Scientist: The target is a Bacteroidota protein-glutamate methylesterase/protein-glutamine glutaminase, possibly just one domain of it: MEQKATQPSFKKILVIDDSATDRYIAKRMAEKYYFAEEIVLQELATTALQYLLSLEGTPHLLPQFIFLDINMPEMNGFEFLEEYAKFSESIKLNCIIMMITSSTHPGDLKRAESNPLVIGFLNKPLSKEKFESIKDEFLLKKH

The starting design is a 74-residue minibinder: PSLSEMEEEAERDRLELQGLMMLKRIEQLFKRGLKGTAEFRRDVKALRKHLKKIPPDSEIKQEIRAMLQNILDN

In silico complex, binder last:
């Protein structure tokens, strides 16, 4: 079982983060470690919601993971979750939400843990170790 | 790859990530309206000095330069 990781582990992910630098880091790290074939970047929570709604009729095109920044202008990550909760099950059953943050506030962690839509809570940057951990949890159990 | 090549690649990766984190700091100052401060100028100078350590064929180096220039132009 010596297989090169030349194929991405997932088809599509979505990164929602207002920082151009953090979006670039996420994209490059996901590419470098073969995490996803397609990396969709959204600067605003509102445009990300519109993007997801546009795929309601084609759920196989939905991102498998949503990496959601907490601190964003206008609509923050928790406000995004309030709107996302109103979406159809066809969207919500196809996307795994991971919240991401530059620093951990105890209140943010508690809020994230209490939200059933949130599967994980990660510090930025999205590193090799974090991507490998996600792969181990969500991919290799089917091996 | 040889152990020496693996060590060189790891060093390059480390320098590139450090440059990105330095740019992140500058971006945060810019978004807070602090572009005209001594702290902002010091961070830009430090980033430019750091970029000299990154090989010229680095795509990440070129993207850091582009993102920094966009901040400086706005």
């Amino acid at each position: 079982m010596e297989q090169k990781a030349t194929q991405p582990s997932f088809k599509k992910i979505l990164v929602i983060d207002d920082s151009a630098t953090d979006r670039y880091i996420a994209k490059r790290m996901a590419e470098k470690y073969y995490f996803a074939e397609e990396i969709v970047l959204q600067e605003l929570a509102t445009t990300a919601l519109q993007y997801l709604l546009s795929l309601e009729g084609t759920p196989h095109l939905l991102p498998q993971f949503i990496f959601l920044d907490i601190n964003m202008p206008e609509m923050n990550g928790f406000e995004f979750l309030e709107e996302y909760a109103k979406f159809s099950e066809s969207i919500k059953l196809n996307c795994i939400i991971m919240m991401i943050t530059s620093s951990t506030h105890p209140g943010d962690l508690k809020r994230a843990e209490s939200n059933p839509l949130v599967i994980g809570f990660l510090n930025k940057p999205l590193s090799k170790e974090k991507f490998e951990s996600i792969k181990d949890e969500f991919l290799l159990k089917k091996h | 790859p040889s152990l020496s090549e693996m060590e060189e690649e790891a060093e390059r990766d480390r320098l590139e990530l450090q440059g990105l984190m330095m740019l992140k700091r500058i971006e945060q100052l810019f978004k807070r309206g602090l572009k005209g401060t001594a702290e902002f100028r010091r961070d830009v100078k430090a980033l430019r000095k750091h970029l000299k350590k990154i090989p010229p064929d680095s795509e990440i180096k070129q993207e850091i330069r582009a993102m920094l220039q966009n901040i400086l132009d706005n």

How does it sit?

Colleague: Its first and third helices lie against a helical stretch of the target running from A20 to Y33, and reach neighboring loops. Every structure and effect here is computed by a prediction model rather than measured.

Scientist: The first round is K24N. In binder helix 1, K24 touches target T21 and forms a salt bridge with D22, close to the target's own K124. Can the mutation be regarded as beneficial?

Colleague: No, it is predicted to be inconsequential, so the parent sequence keeps lysine. Asparagine hydrogen-bonds to target S19, T21 and D22. These bonds, with relief from the nearby positive charge, may offset the lost salt bridge.

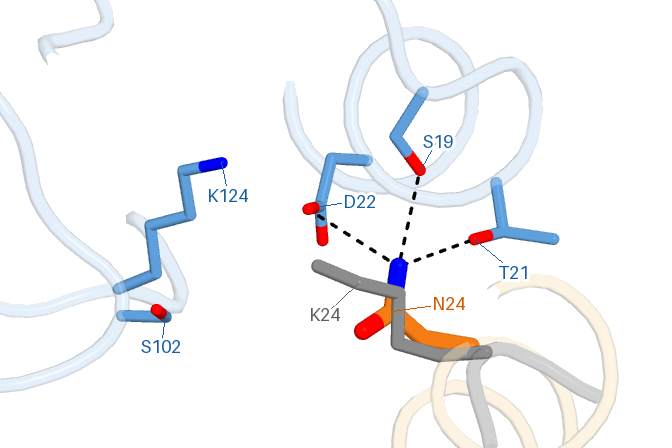
K24N, with the old side chain gray, the new one orange, and target S19, T21, D22, S102 and K124 blue. Each close-up shows one of several predicted models, with close polar atoms joined by dashes; only those that persist from model to model count as bonds in the text.

Scientist: Binder E27, also in helix 1, hydrogen-bonds to target S19 and the backbone of A20 and T21. Does E27Y send binding up, down or leave it flat?

Colleague: Down, in the prediction. The variant has no reliable placement. A carboxylate suits the exposed backbone NH groups at the start of a helix, and tyrosine probably cannot take over that role.

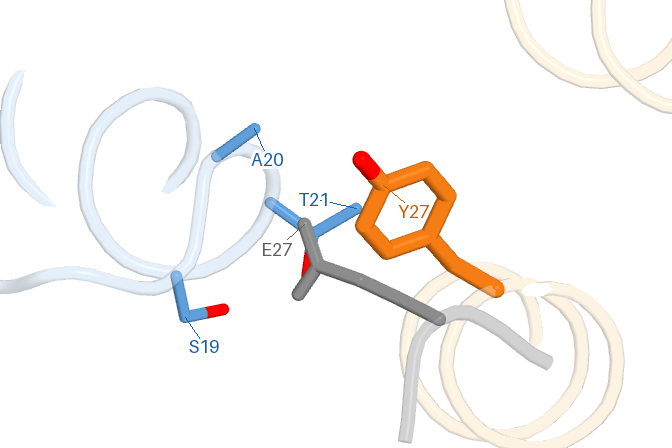
E27Y beside target S19, A20 and T21.

Scientist: Binder L23 rests against target T21. Is L23Y a stronger binder, a weaker binder, or no change?

Colleague: A much weaker binder, as modelled. Its pose is uncertain, so crowding by the larger ring is only a possible explanation.

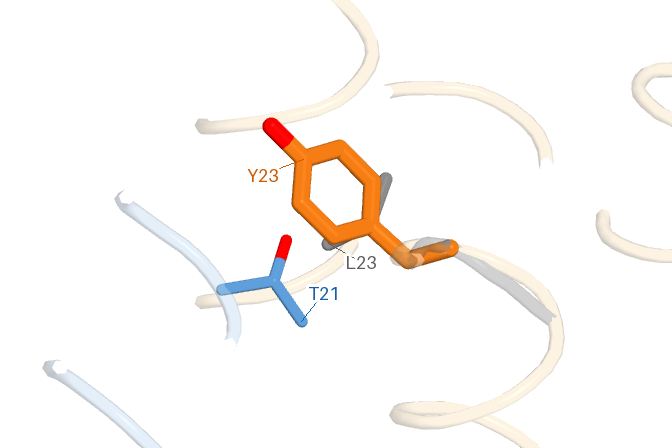
L23Y near target T21, with the variant laid onto the earlier design's pose.

Scientist: E27K reverses the binder's charge beside target S19, A20 and T21. What happens to complex formation?

Colleague: It is predicted to be strongly disfavored, and no dependable pose emerges. Lysine's charged amine cannot accept hydrogen bonds, and the positive end of a helix is likely a poor place for it.

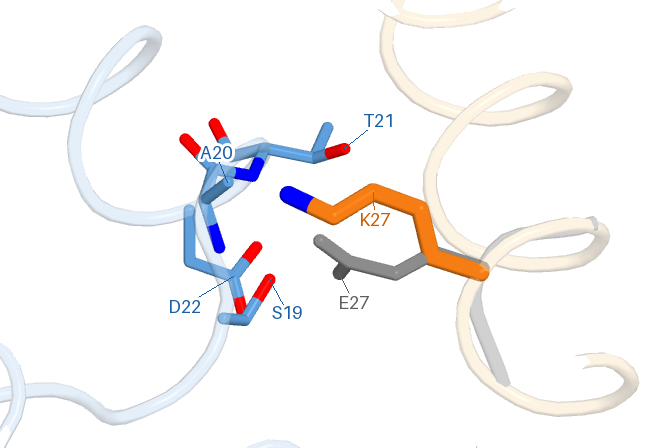
E27K with target S19, A20, T21 and D22.

Scientist: In binder helix 3, I60 leans on target Y24. True or false: I60V weakens binding.

Colleague: False, predicted binding becomes much stronger, and I60V enters the parent sequence. Valine lies against target R28 instead. The shorter side chain may let the helix settle better, though that contact hardly explains so large a gain.

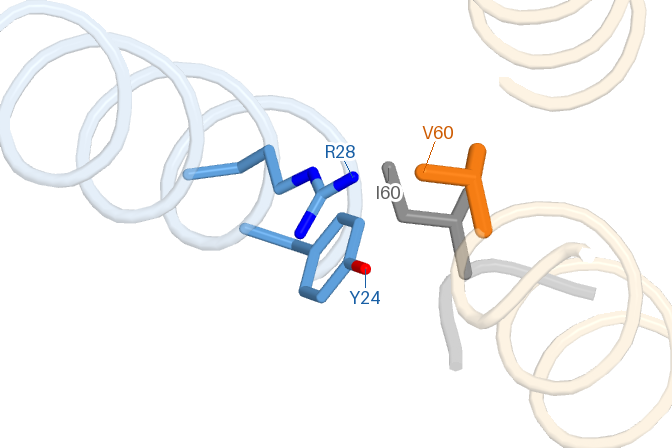
I60V with target Y24 and R28.

Scientist: Further along that helix, binder M67 touches target Y24. Does M67D enhance binding?

Colleague: No, it sharply reduces predicted binding. Aspartate makes no lasting contact with the target, and the binder sits differently. A short, charged group probably cannot replace methionine against an aromatic ring.

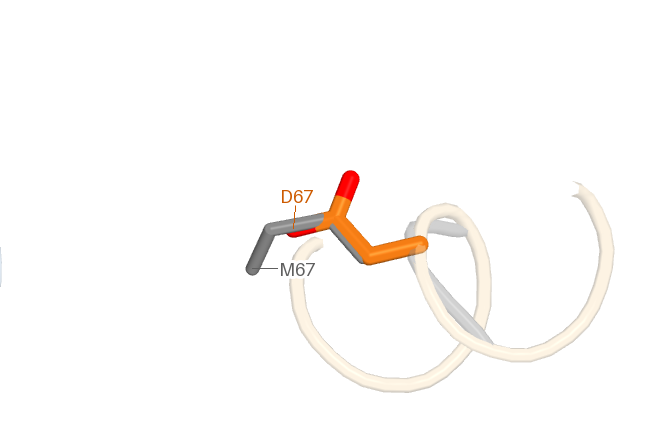
M67D, with the old binder laid onto the new pose and no target residue close enough to draw.

Scientist: In the parent sequence, M21 of helix 1 meets P125 in a target loop. Is M21W beneficial?

Colleague: No, it is predicted to be highly detrimental. Tryptophan still meets target P125, so the contacts leave this unexplained. Its rigid bulk may fit less well than flexible methionine.

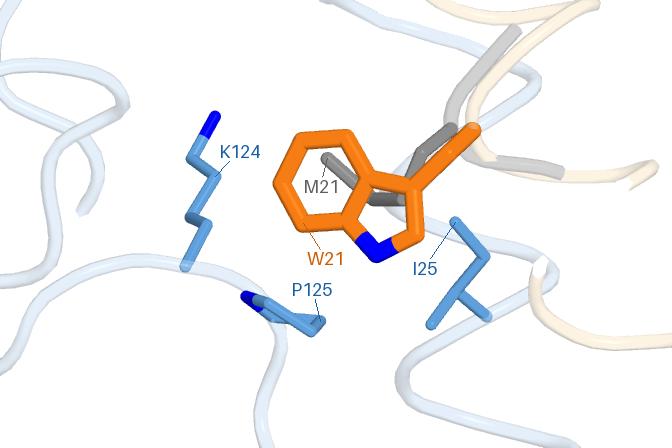
M21W with target I25, K124 and P125.

Scientist: Binder E63, in helix 3, lies against target Y24. Up, down or flat for E63M?

Colleague: Down, by the model. Methionine keeps that contact, while binder M67 shifts from target Y24 to A20 and T21. Hydrophobicity alone seems insufficient here.

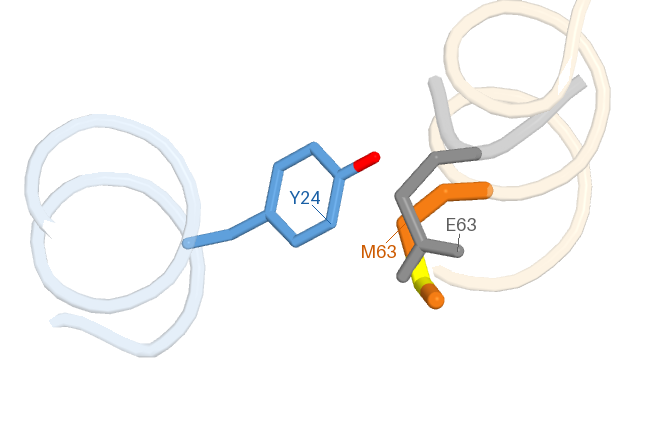
E63M beside target Y24.

Scientist: L23E puts an acid where the binder's leucine touches target T21. Stronger, weaker or no change?

Colleague: Much weaker in the prediction, with no trustworthy pose. Since tyrosine also does poorly, this position may prefer a moderately sized nonpolar side chain.

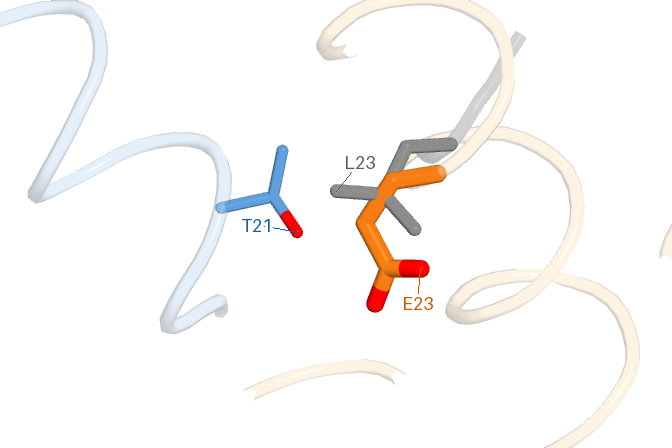
L23E beside target T21.

Scientist: E63W places a large ring where the binder's glutamate meets target Y24. What is the outlook for complex formation?

Colleague: It is predicted to be favored, and E63W joins the parent sequence. Tryptophan spans target A20, T21 and Y24, plausibly covering surface that methionine cannot. Binder K24 gains a hydrogen bond to target S102, and binder V60 reaches target Y24. Meanwhile binder L23 and M67 lose their contacts with target T21 and Y24 respectively, and binder E27 loses its bond to the T21 backbone.

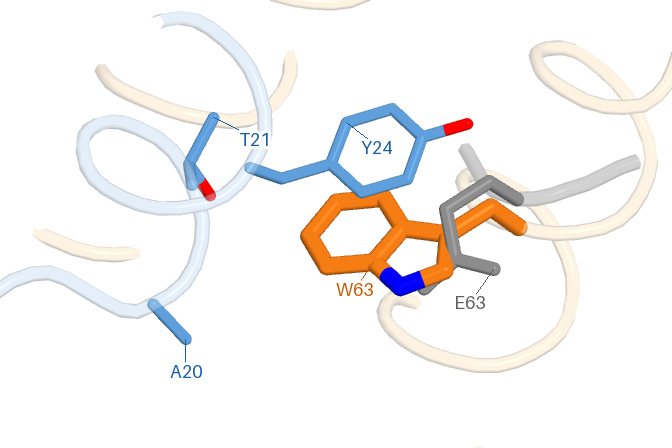
E63W with target A20, T21 and Y24.

Scientist: Binder E27 now hydrogen-bonds to target S19, T21 and the A20 backbone. True or false: E27S makes a weaker binder.

Colleague: True, it is expected to be far weaker. Serine holds no consistent contact, and binder W63 loses touch with target A20. Although polar, serine is probably too short to reach glutamate's partners.

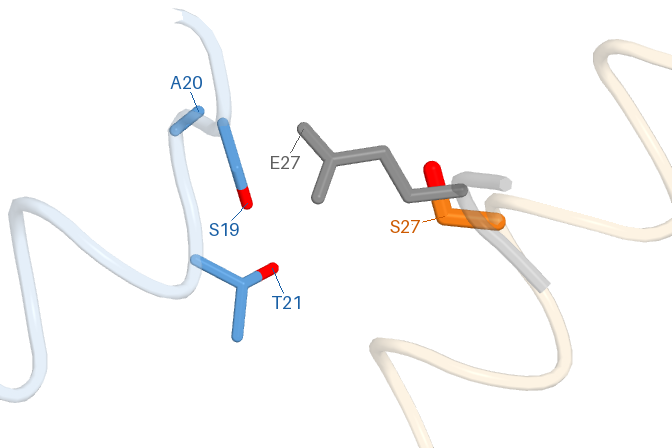
E27S with target S19, A20 and T21.

Scientist: Earlier in helix 1, binder D13 forms a salt bridge with target K32. Does D13W enhance binding?

Colleague: No, computed binding falls steeply. Tryptophan lies against target M29 and K32, but the bridge is gone, as is another from binder E9 to K32. Binder M21 also leaves target P125. The added packing apparently cannot repay these losses.

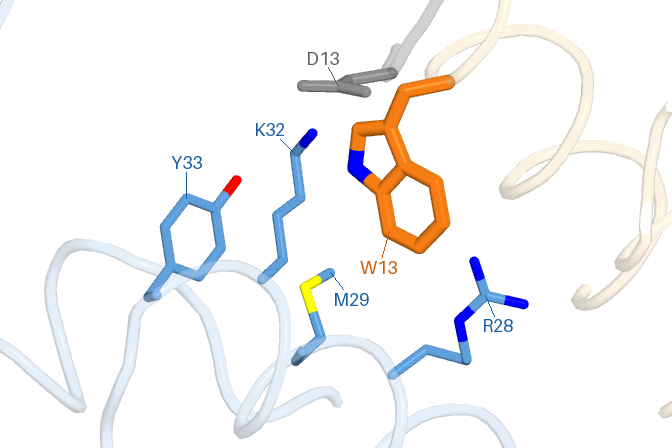
D13W with target R28, M29, K32 and Y33.

Scientist: Binder K24 now touches target S19 and T21, pairs with D22 and hydrogen-bonds to S102. Can K24I be regarded as beneficial?

Colleague: No, it is predicted to be very detrimental. Isoleucine retains only the contact with target T21. Unlike asparagine in the earlier round, it offers this polar patch no side-chain hydrogen bonds, which may explain the difference.

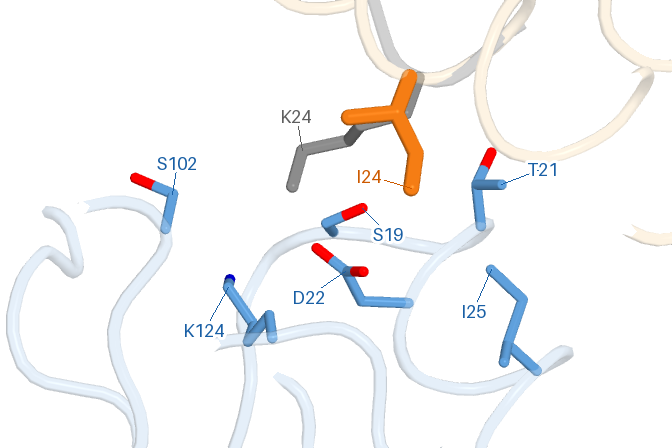
K24I with target S19, T21, D22, I25, S102 and K124.

Scientist: D13A trims the binder's partner for target K32 to a methyl group. Up, down or flat?

Colleague: Far down, as predicted. Alanine only grazes target K32, and binder E9 again loses its bridge. With both small and large replacements faring badly, the missing negative charge is the likely cause.

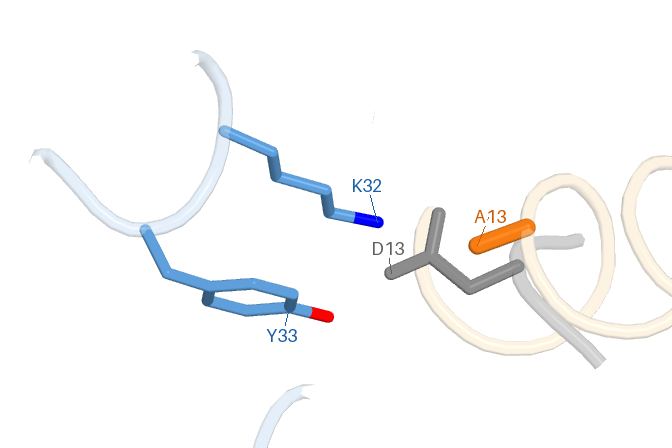
D13A near target K32 and Y33.

Scientist: Binder L17, in helix 1, only brushes target I25 and M29. Which bin takes L17M: stronger, weaker or no change?

Colleague: Stronger, by prediction, so L17M is carried into the parent sequence. Methionine nestles against target I25 and P125, and binder E27 regains its bond to the target T21 backbone. The longer, unbranched chain seems to reach nonpolar surface more easily.

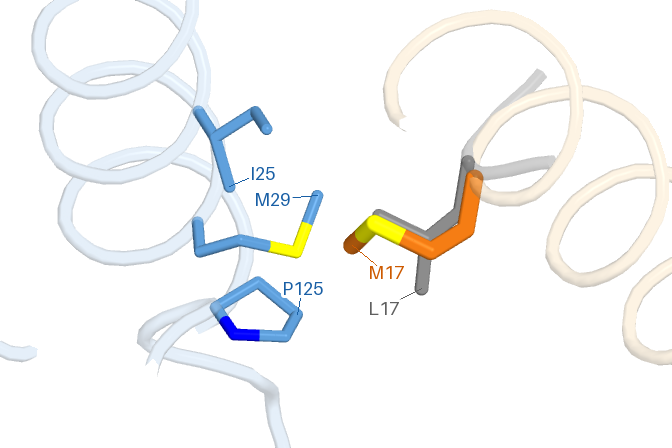
L17M with target I25, M29 and P125.

Scientist: K24V puts a small branched residue where the binder's lysine meets target S19, T21, D22 and S102. How does complex formation respond?

Colleague: It is predicted to be heavily disfavored. Valine touches only target T21, which binder L23 also meets again. As with isoleucine, losing the polar contacts probably outweighs that packing.

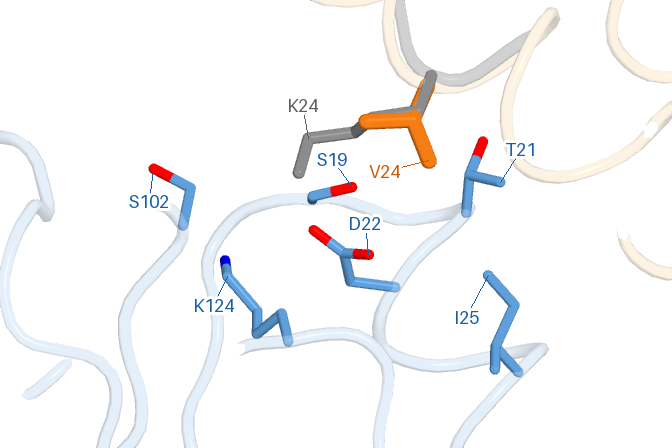
K24V with target S19, T21, D22, I25, S102 and K124.

Scientist: In helix 3, binder E59 forms a salt bridge with target R28. True or false: E59A weakens binding.

Colleague: True, modelled binding is weaker. Alanine merely skims target Y24, and the bridge from binder E9 to target K32 disappears too. The charge pair with R28 likely helps hold helix 3 in place.

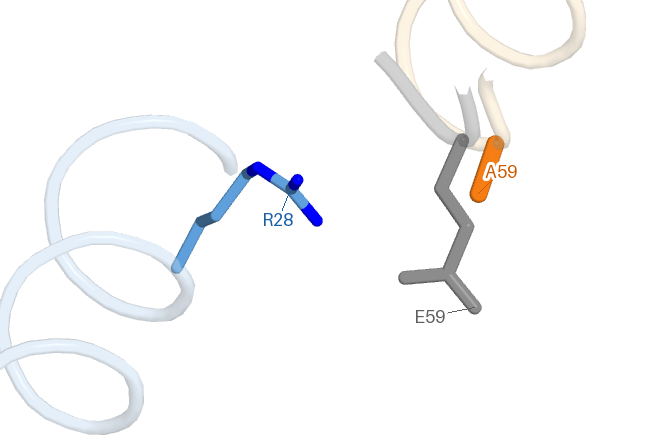
E59A beside target R28.

Scientist: Binder L20, in helix 1, sits against target Y24 and I25. Does L20Y enhance binding?

Colleague: No, it greatly reduces predicted binding, and the variant cannot be placed with confidence. Tyrosine may be too large, or its hydroxyl too polar, for this central spot.

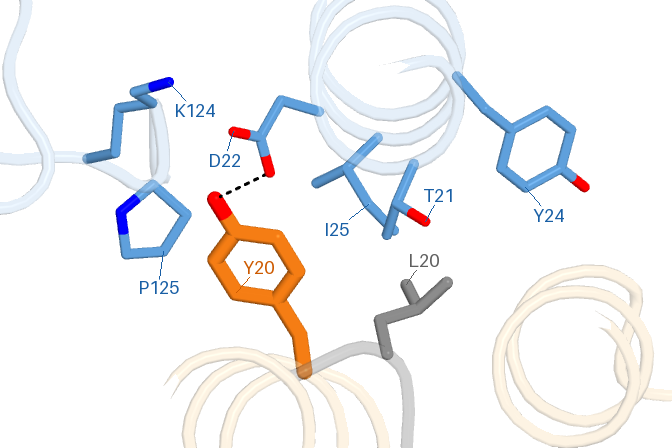
L20Y with target T21, D22, Y24, I25, K124 and P125.

Scientist: Which design comes out best overall?

Colleague: The one carrying I60V, E63W and L17M: PSLSEMEEEAERDRLEMQGLMMLKRIEQLFKRGLKGTAEFRRDVKALRKHLKKIPPDSEVKQWIRAMLQNILDN

Its predicted binding is far better than the starting design's, and its interface is modelled with confidence.

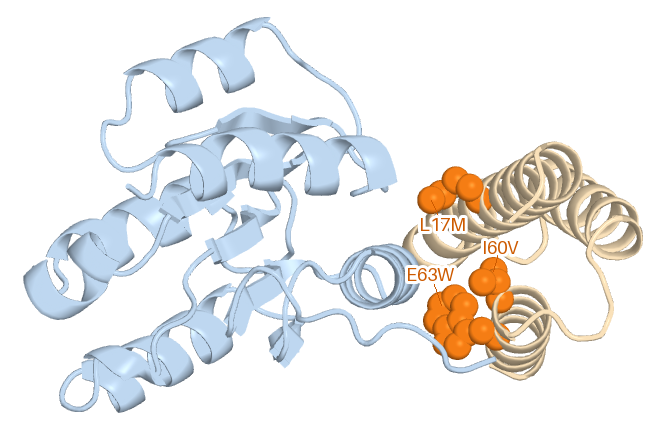
The final complex, with the target pale blue, the binder pale orange and the side chains that differ from the start as orange spheres.

Scientist: What does this target want from a binder?

Colleague: The predictions favor a closely fitted nonpolar center. Binder M17, L20 and M21 cover target Y24, I25 and P125, a compact V60 lies against target R28, and a broad W63 spans target A20, T21 and Y24.

Around that center they favor matched polar groups: binder E27 at the start of the target helix, binder D13 facing target K32, and binder E59 facing target R28. Binder position 24 suits a hydrogen-bonding residue near target D22, with asparagine about equal to lysine in the starting design. Binder E9 and K31 also pair with target K32 and D18, though no mutation tests them.

The predictions argue against aromatic bulk at binder positions 20, 21 and 23, branched nonpolar residues at 24, and removal of the acids at 13, 27 and 59. Acids at 23 and 67 also fare badly, at least before W63 is present.